Designing a minibinder against a cupin domain

A tryptophan sits on a leucine-rich helix of the target, a cupin type-2 domain-containing protein from Actinomycetota. That helix, the loop after it and a separate run of prolines form the site for a 64-residue minibinder. All structures and binding changes described here are computed, not measured.

Target: MTEPADAHRTIRLGPRQTLTVLSSTPDALELECVWQPGTPPPTHWHPTQHEHFDVLEGELTVVLDGDQRVLAAGDALDIPPRTAHRMWNAGSDPCRASWTVRPAERTEELFRTMARRPGPLAKLGVLWRFRNELRLGSPRR

Starting binder: MSEKEKEEKELRKALKKLLKEMGFNMTEEDLKMFMVYFFGEEFYGLSPADVRRFSKTVRRHKRR

The predicted pose of the binder on its target:
Amino acid sequence: MTEPADAHRTIRLGPRQTLTVLSSTPDALELECVWQPGTPPPTHWHPTQHEHFDVLEGELTVVLDGDQRVLAAGDALDIPPRTAHRMWNAGSDPCRASWTVRPAERTEELFRTMARRPGPLAKLGVLWRFRNELRLGSPRR
Amino acid sequence: MSEKEKEEKELRKALKKLLKEMGFNMTEEDLKMFMVYFFGEEFYGLSPADVRRFSKTVRRHKRR
């Protein structure tokens, strides 16, 4: 039996976003994420999960319930469940942050599934399958 | 309009319906951004018919 040698596990979500899994338990998924410069993603929200970010290097642009702000090294952000948000690196240098998702649920599986680069119809299937971890748009109120 | 333009319009309409059926509450801007992300590096690997077929599957699951 062969195990990976490293303590960190890399997930490449796309050309602009790489994750390293630091810890994965049912209570929390703890990640380090690097965002390369890019464009805004679709707005999304999480029905049950809280997210915490600490920006370690560079800058991260966030829209949280329609409020846009830029986080720099040393800044932190908490995103409660059912809160519409999106984030991206609008700058010219890489951004690195720690990222904690509580509870973890199936979020690591979602990320690894997307990292296999499924075709567009399969991506719709992923959105449907993982709708309890991630939903596009905003929560109804 | 050309046949490609008609198919793209049908695809957008089908995707909008599907995403709503999945329970996603999206503004028009949300949908535009989703479509840009979906088609940014590829011009389409997705037909309106495939999307409509998937909508039927989603609706069947929701009825139970």

The tryptophan is target W128, and its helical neighbors include L121, L124 and L127. Each candidate mutates the baseline, the best binder so far, and is compared with it.

1. The first candidate is M22S+G23E, that is, M22->S + G23->E. In helix 1, M22 lies against target L124 and W128, while loop residue G23 grazes target R135. Assuming the binder acquires both, the complex is predicted to be much less stable. S22 makes no lasting contact, E23 still only grazes R135, and the binder shifts, pulling its L15 and L18 off L124. Lost nonpolar cover is a plausible cause, though replacing a flexible glycine may also matter.

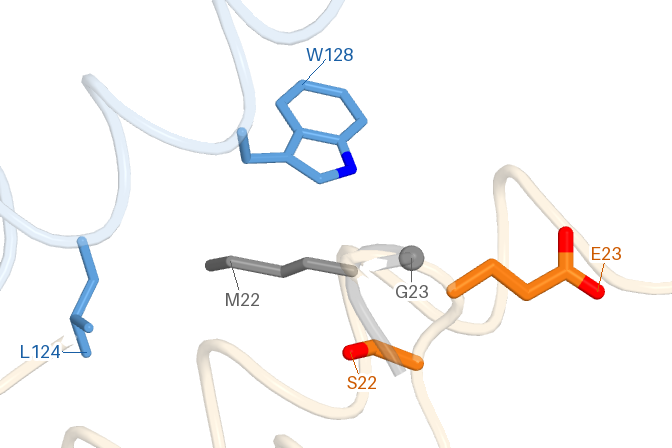
M22->S + G23->E with target L124 and W128; in close-ups, old side chains are gray, new ones orange and target residues blue. Each close-up shows one of several predicted models, with close polar atoms joined by dashes; the discussion ignores those that don't recur across predictions.

2. Next comes N25->Y + V58->S. Loop residue N25 forms two hydrogen bonds with the backbone of target S138 and touches R140; V58, in helix 4, meets target W128. Incorporating the pair is expected to reduce affinity sharply. Y25 keeps R140 but only the backbone-to-backbone bond, and both S58 and binder F54 lose W128. The lost bond and the exposed tryptophan could each contribute.

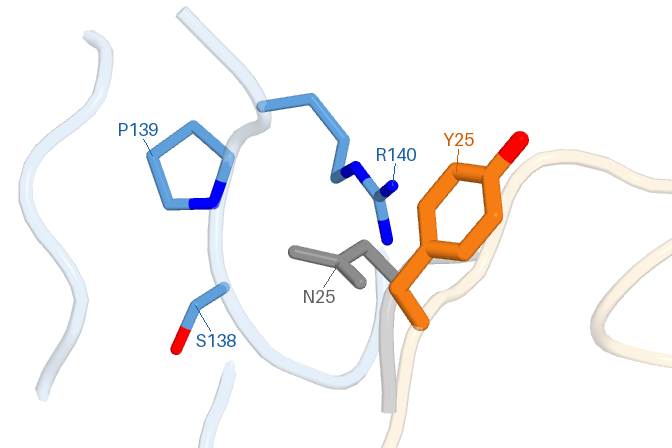
N25->Y with target S138, P139 and R140.

3. L15->F + F24->W enlarges two nonpolar residues. L15, in helix 1, touches target L124, and loop residue F24 nestles among target L127, R131, R135 and L136. The predicted effect is that binding gets much weaker. F15 retains L124, and W24 retains every partner except R131. Crowding is possible, but the contacts do not explain so large a drop.

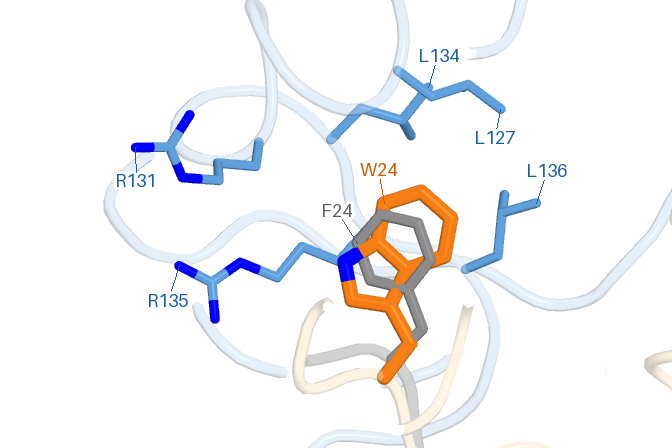
F24->W with target L127, R131, R135 and L136.

4. N25->E + F34->W alters the loop partner of target S138 and R140, along with a helix 2 ring that meets target L127 and L136. The calculations indicate that the pair disfavors complex formation. E25 keeps only its backbone bond to S138. W34 trades L127 for target P42 and T43, hydrogen-bonding to the latter's backbone, while binder M33 loses target P40 and R86. The gains apparently do not cover the losses.

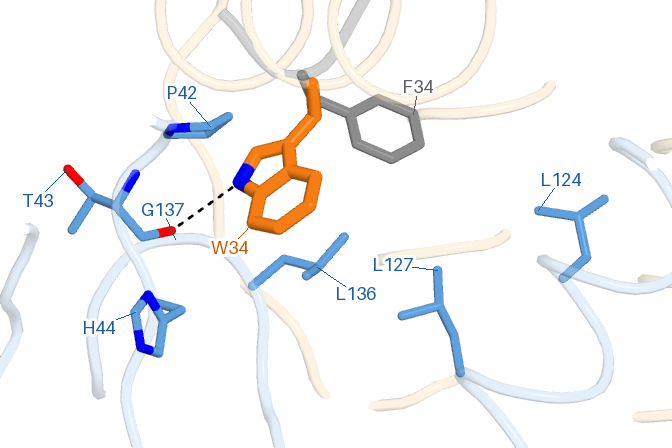
F34->W with target P42, T43, L127 and L136.

5. In L18->D + V58->T, the original residues touch target L124 from helix 1 and target W128 from helix 4, respectively. With these mutations, the modelled complex is far less stable. D18 hardly reaches L124; T58 keeps W128, although binder F54 loses it. A carboxylate beside a leucine is a likely liability, since it gives up water without finding a polar partner.

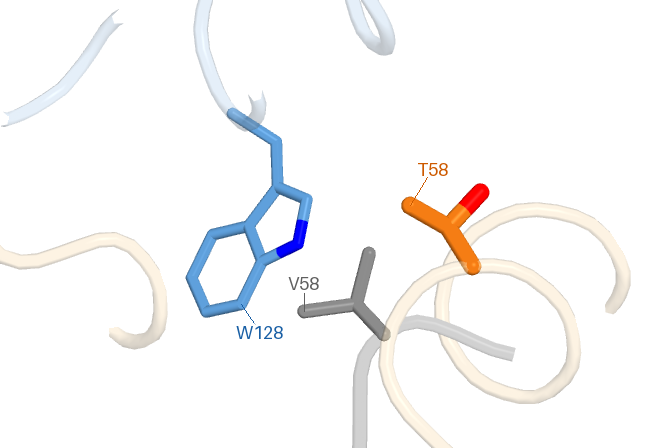
V58->T with target W128, the old binder overlaid on the new pose.

6. L18->Q + L46->I changes a contact with target L124 and a loop leucine that spans target P120, L121 and L124. Incorporating both is predicted to reduce affinity greatly. Q18 has no stable partner, and I46, branched closer to its backbone, reaches only P120. Both positions release L124, which suggests that covering this leucine matters.

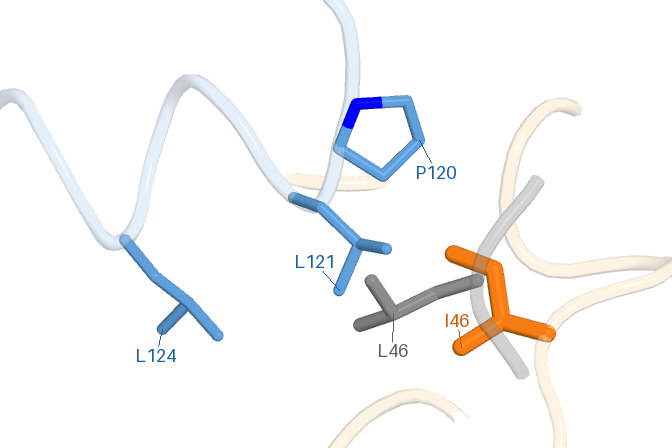
L46->I with target P120, L121 and L124.

7. Y37->N + F39->L removes two rings from helix 2. Y37 rests along target P40, P41 and P42, whereas F39 has no consistent target contact. The computed effect is that binding gets stronger, and this candidate becomes the baseline. N37 hydrogen-bonds to the P40 backbone, L39 reaches target P120 and K123, and binder D30 bonds to target T43, although binder N25 loses R140 and one bond to S138. Smaller side chains may let the helix settle better, but neither mutation is tested alone.

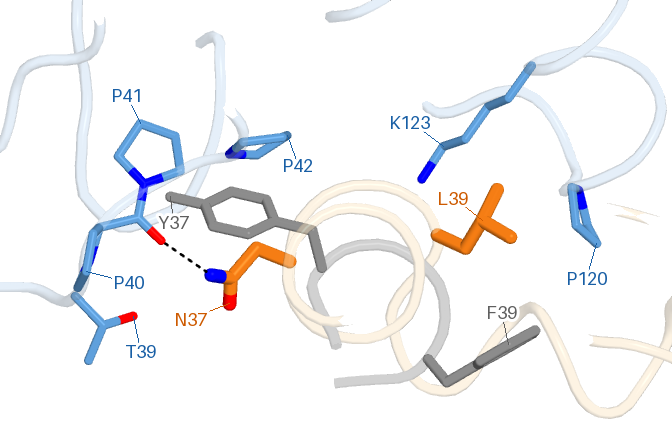
Y37->N + F39->L with target P40, P41, P42, P120 and K123.

8. Next is M33->A + E42->N. In helix 2, M33 meets target P41 and P42; in helix 3, E42 touches target P120 and forms a salt bridge with K123. The calculations rate the pair about neutral toward complex formation. A33 keeps both prolines, while N42 loses the bridge and only brushes P120. The bridge may be worth little, as is common near solvent.

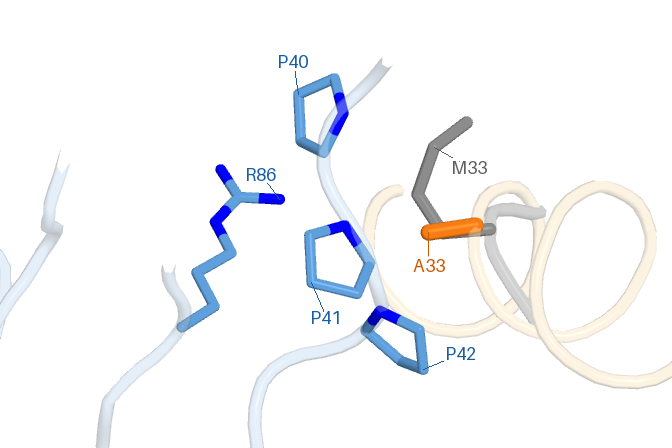
M33->A with target P40, P41, P42 and R86.

9. M33->A + F38->I combines the same change beside the prolines with one at a helix 2 ring touching target M114, K123 and L127. Assuming the binder acquires both, the complex should be about as stable as before in the model. A33 again holds both prolines. I38 moves to target P42 and keeps a backbone hydrogen bond to K123, while binder M22 and F24 gain target L124 and R131, perhaps compensating.

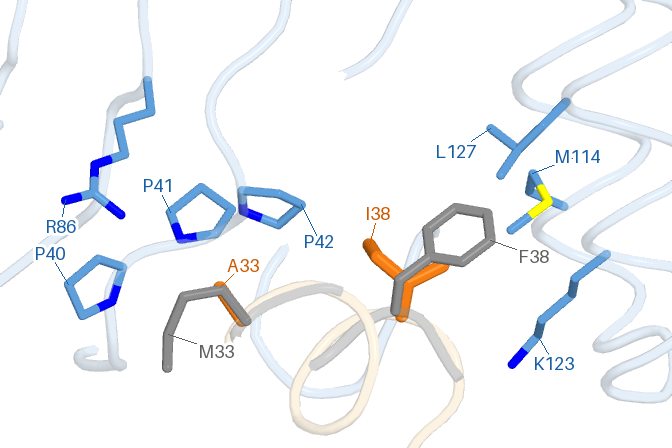
M33->A + F38->I with target P41, P42, M114, K123 and L127.

10. K13->E + F54->V reverses a helix 1 charge that has no regular target partner and shrinks a helix 4 ring lying over target L124, G125 and W128. Incorporating them is not expected to alter affinity appreciably. E13 stays out of contact, and V54 merely skims target L121. Binder H61 gains a hydrogen bond to W128, which may offset the missing ring.

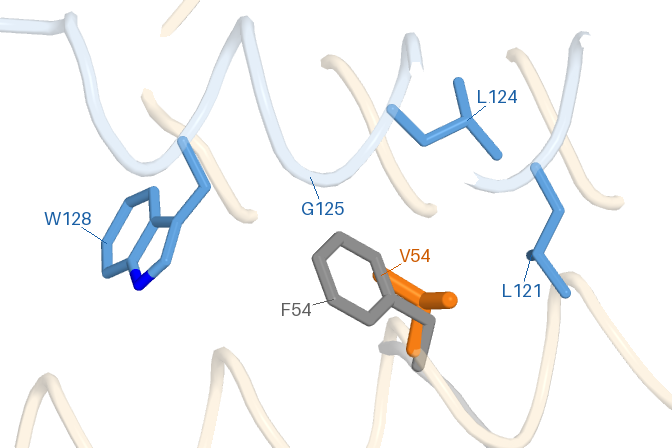
F54->V with target L121, L124, G125 and W128.

11. In L19->F + L31->V, helix 1 residue L19 only just reaches target L127 and L136, and helix 2 residue L31 makes no sustained target contact. The predicted effect is stronger binding, so this candidate becomes the baseline. F19 bridges target L124 and L136, while V31 stays off the interface. Binder F24 regains R131 and N25 its second bond to S138, though D30 loses its bonds to T43. The ring probably fills space between the target leucines, with V31 possibly making room.

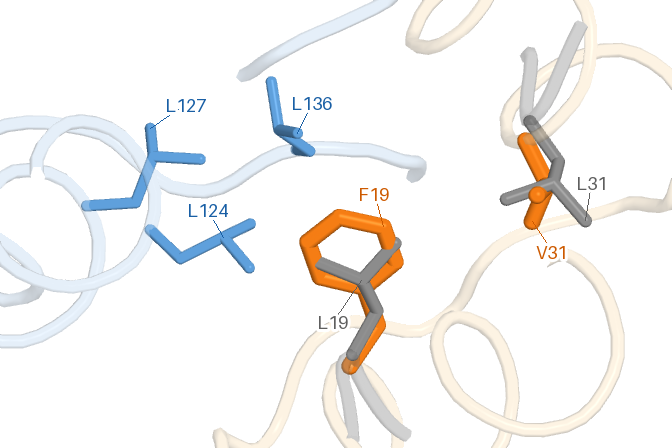
L19->F + L31->V with target L124, L127 and L136.

12. M26->V + F54->V shortens a loop residue touching target L136 and the ring over target L124, G125 and W128. The calculations indicate that this is roughly neutral toward complex formation. V26 keeps L136, V54 has only a glancing contact with L121, and binder F19 extends to target L127. A smaller nonpolar group seems sufficient at both positions.

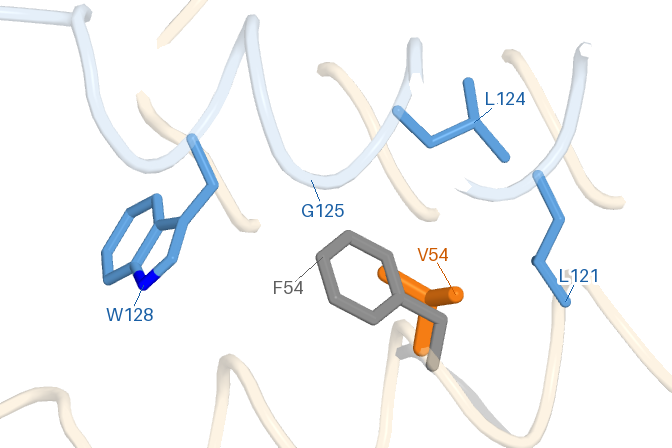
F54->V with target L121, L124, G125 and W128.

13. K9->E + H61->V changes a helix 1 lysine without a target partner and a helix 4 histidine against target W128. With both in place, the predicted complex is about as stable as before. E9 remains uninvolved and V61 keeps W128, suggesting that simple nonpolar contact serves here.

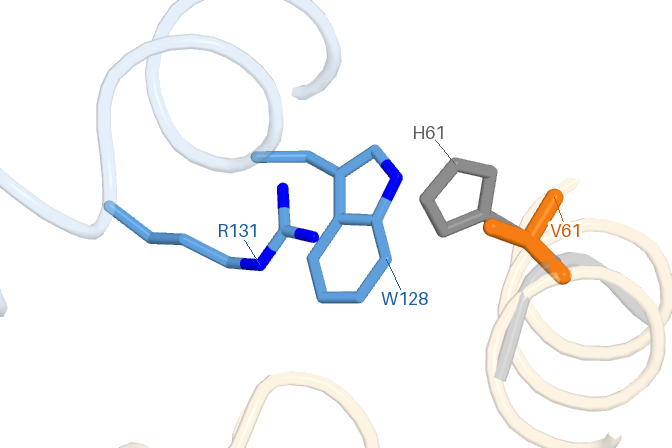
H61->V with target W128 and R131.

14. In G45->H + F54->N, the helix 3 glycine lightly touches target P120, and F54 covers target L124, G125 and W128. Incorporating the pair is predicted to reduce affinity severely. Neither new residue holds a target contact, and binder H61 and K62 lose W128. Since valine is tolerated at position 54, polarity is a likelier problem there than size, although H45 could also be responsible.

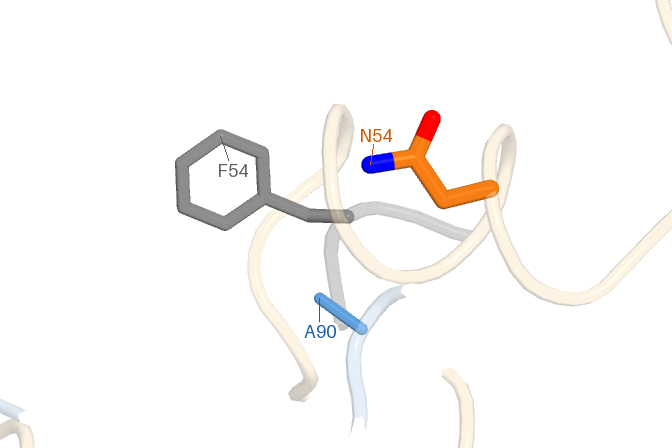
F54->N with target A90, the old binder overlaid on the new pose.

15. M33->R + F54->L replaces the methionine now against target P40 and P42 and the ring beside target W128. In the model, binding gets neither clearly stronger nor weaker. R33 lies along all three prolines but approaches the like charge of target R86, and L54 meets target L121 and L124. Binder D30 regains its bonds to T43 as N37 loses its bond to P40, so gains and losses may cancel.

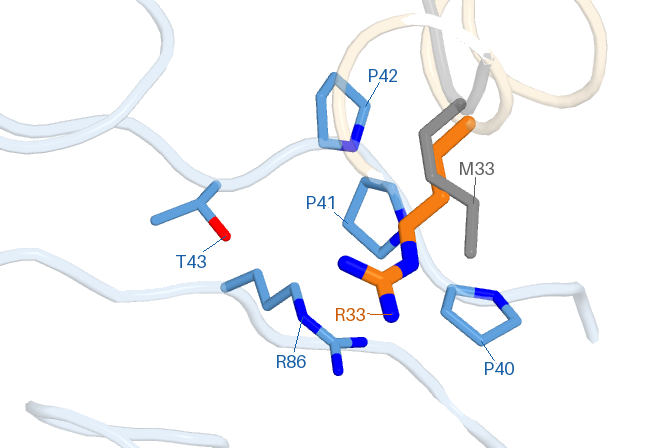
M33->R with target P40, P41, P42 and R86.

16. D50->E + F54->V alters two helix 4 residues, one touching target L121 and the other target L124, G125 and W128. The calculations indicate little effect on complex formation. E50 and V54 both meet L121, and binder F19 again reaches L127. The longer acid seems to do the same job as the shorter.

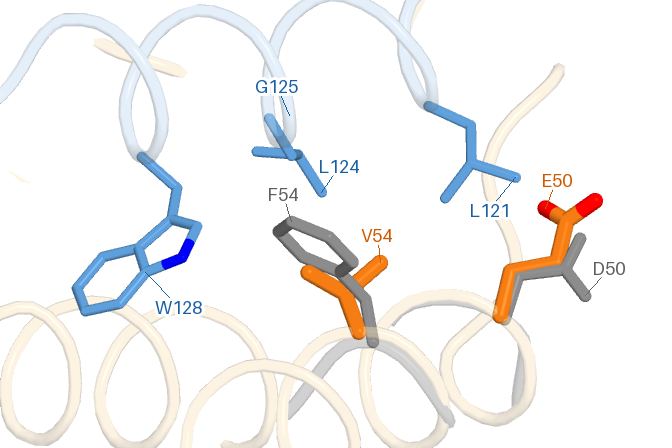
D50->E + F54->V with target L121, L124, G125 and W128.

17. In D30->S + F54->M, helix 2 residue D30 brushes target P42, T43 and G137, while F54 has its usual partners, target L124, G125 and W128. Assuming both mutations, the computed stability is essentially unchanged. S30 falls out of contact, and M54 exchanges W128 for L121. Methionine probably preserves enough nonpolar cover.

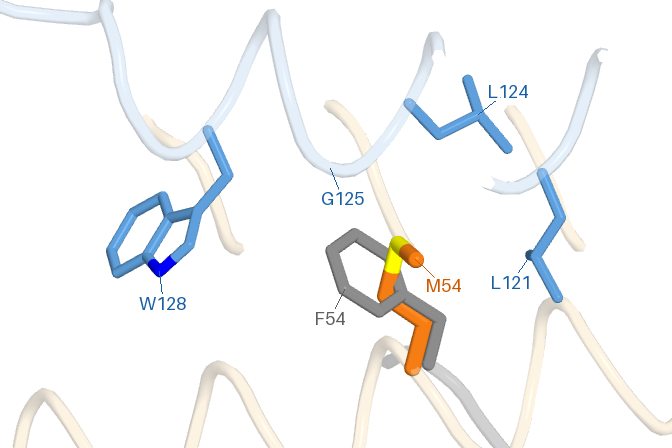
D30->S + F54->M with target L121, L124, G125 and W128.

The best design is candidate 11, carrying L19->F + L31->V + Y37->N + F39->L. It is predicted to bind better than the starting binder, and its interface is modelled with confidence.

Final binder: MSEKEKEEKELRKALKKLFKEMGFNMTEEDVKMFMVNFLGEEFYGLSPADVRRFSKTVRRHKRR

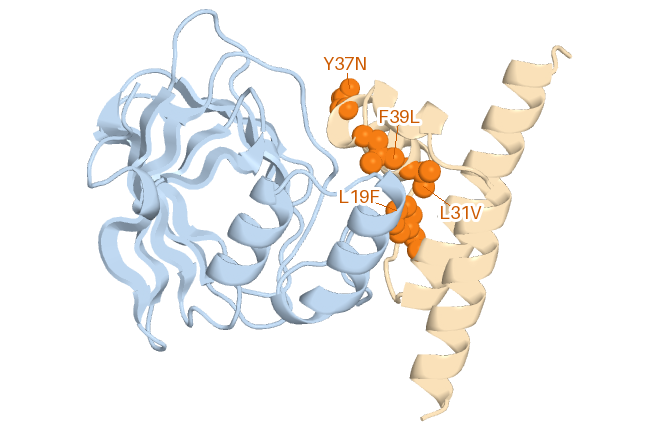
The final complex, with the target pale blue, the binder pale orange and side chains that differ from the start as orange spheres.

The predictions favor a continuous nonpolar surface over target L124, L127, W128 and L136, supplied by binder L15, L18, F19, M22, F24, F34, L46 and V58. They also favor keeping N25 against the target S138 backbone, with N37 beside target P40 and L39 beside target P120. Binder position 54 accepts phenylalanine, valine, leucine or methionine, and positions 26, 38 and 61 accept smaller nonpolar residues. Positions 9, 13, 30, 33, 42 and 50 tolerate the changes tried.

Because the mutations come in pairs, the warnings are provisional. The predictions argue against polar replacements at binder positions 18, 22, 54 and 58, tryptophan at 24 or 34, and disturbing L15, G23, N25, G45 or L46. Above all, they favor well-fitted nonpolar side chains around target L124 and W128.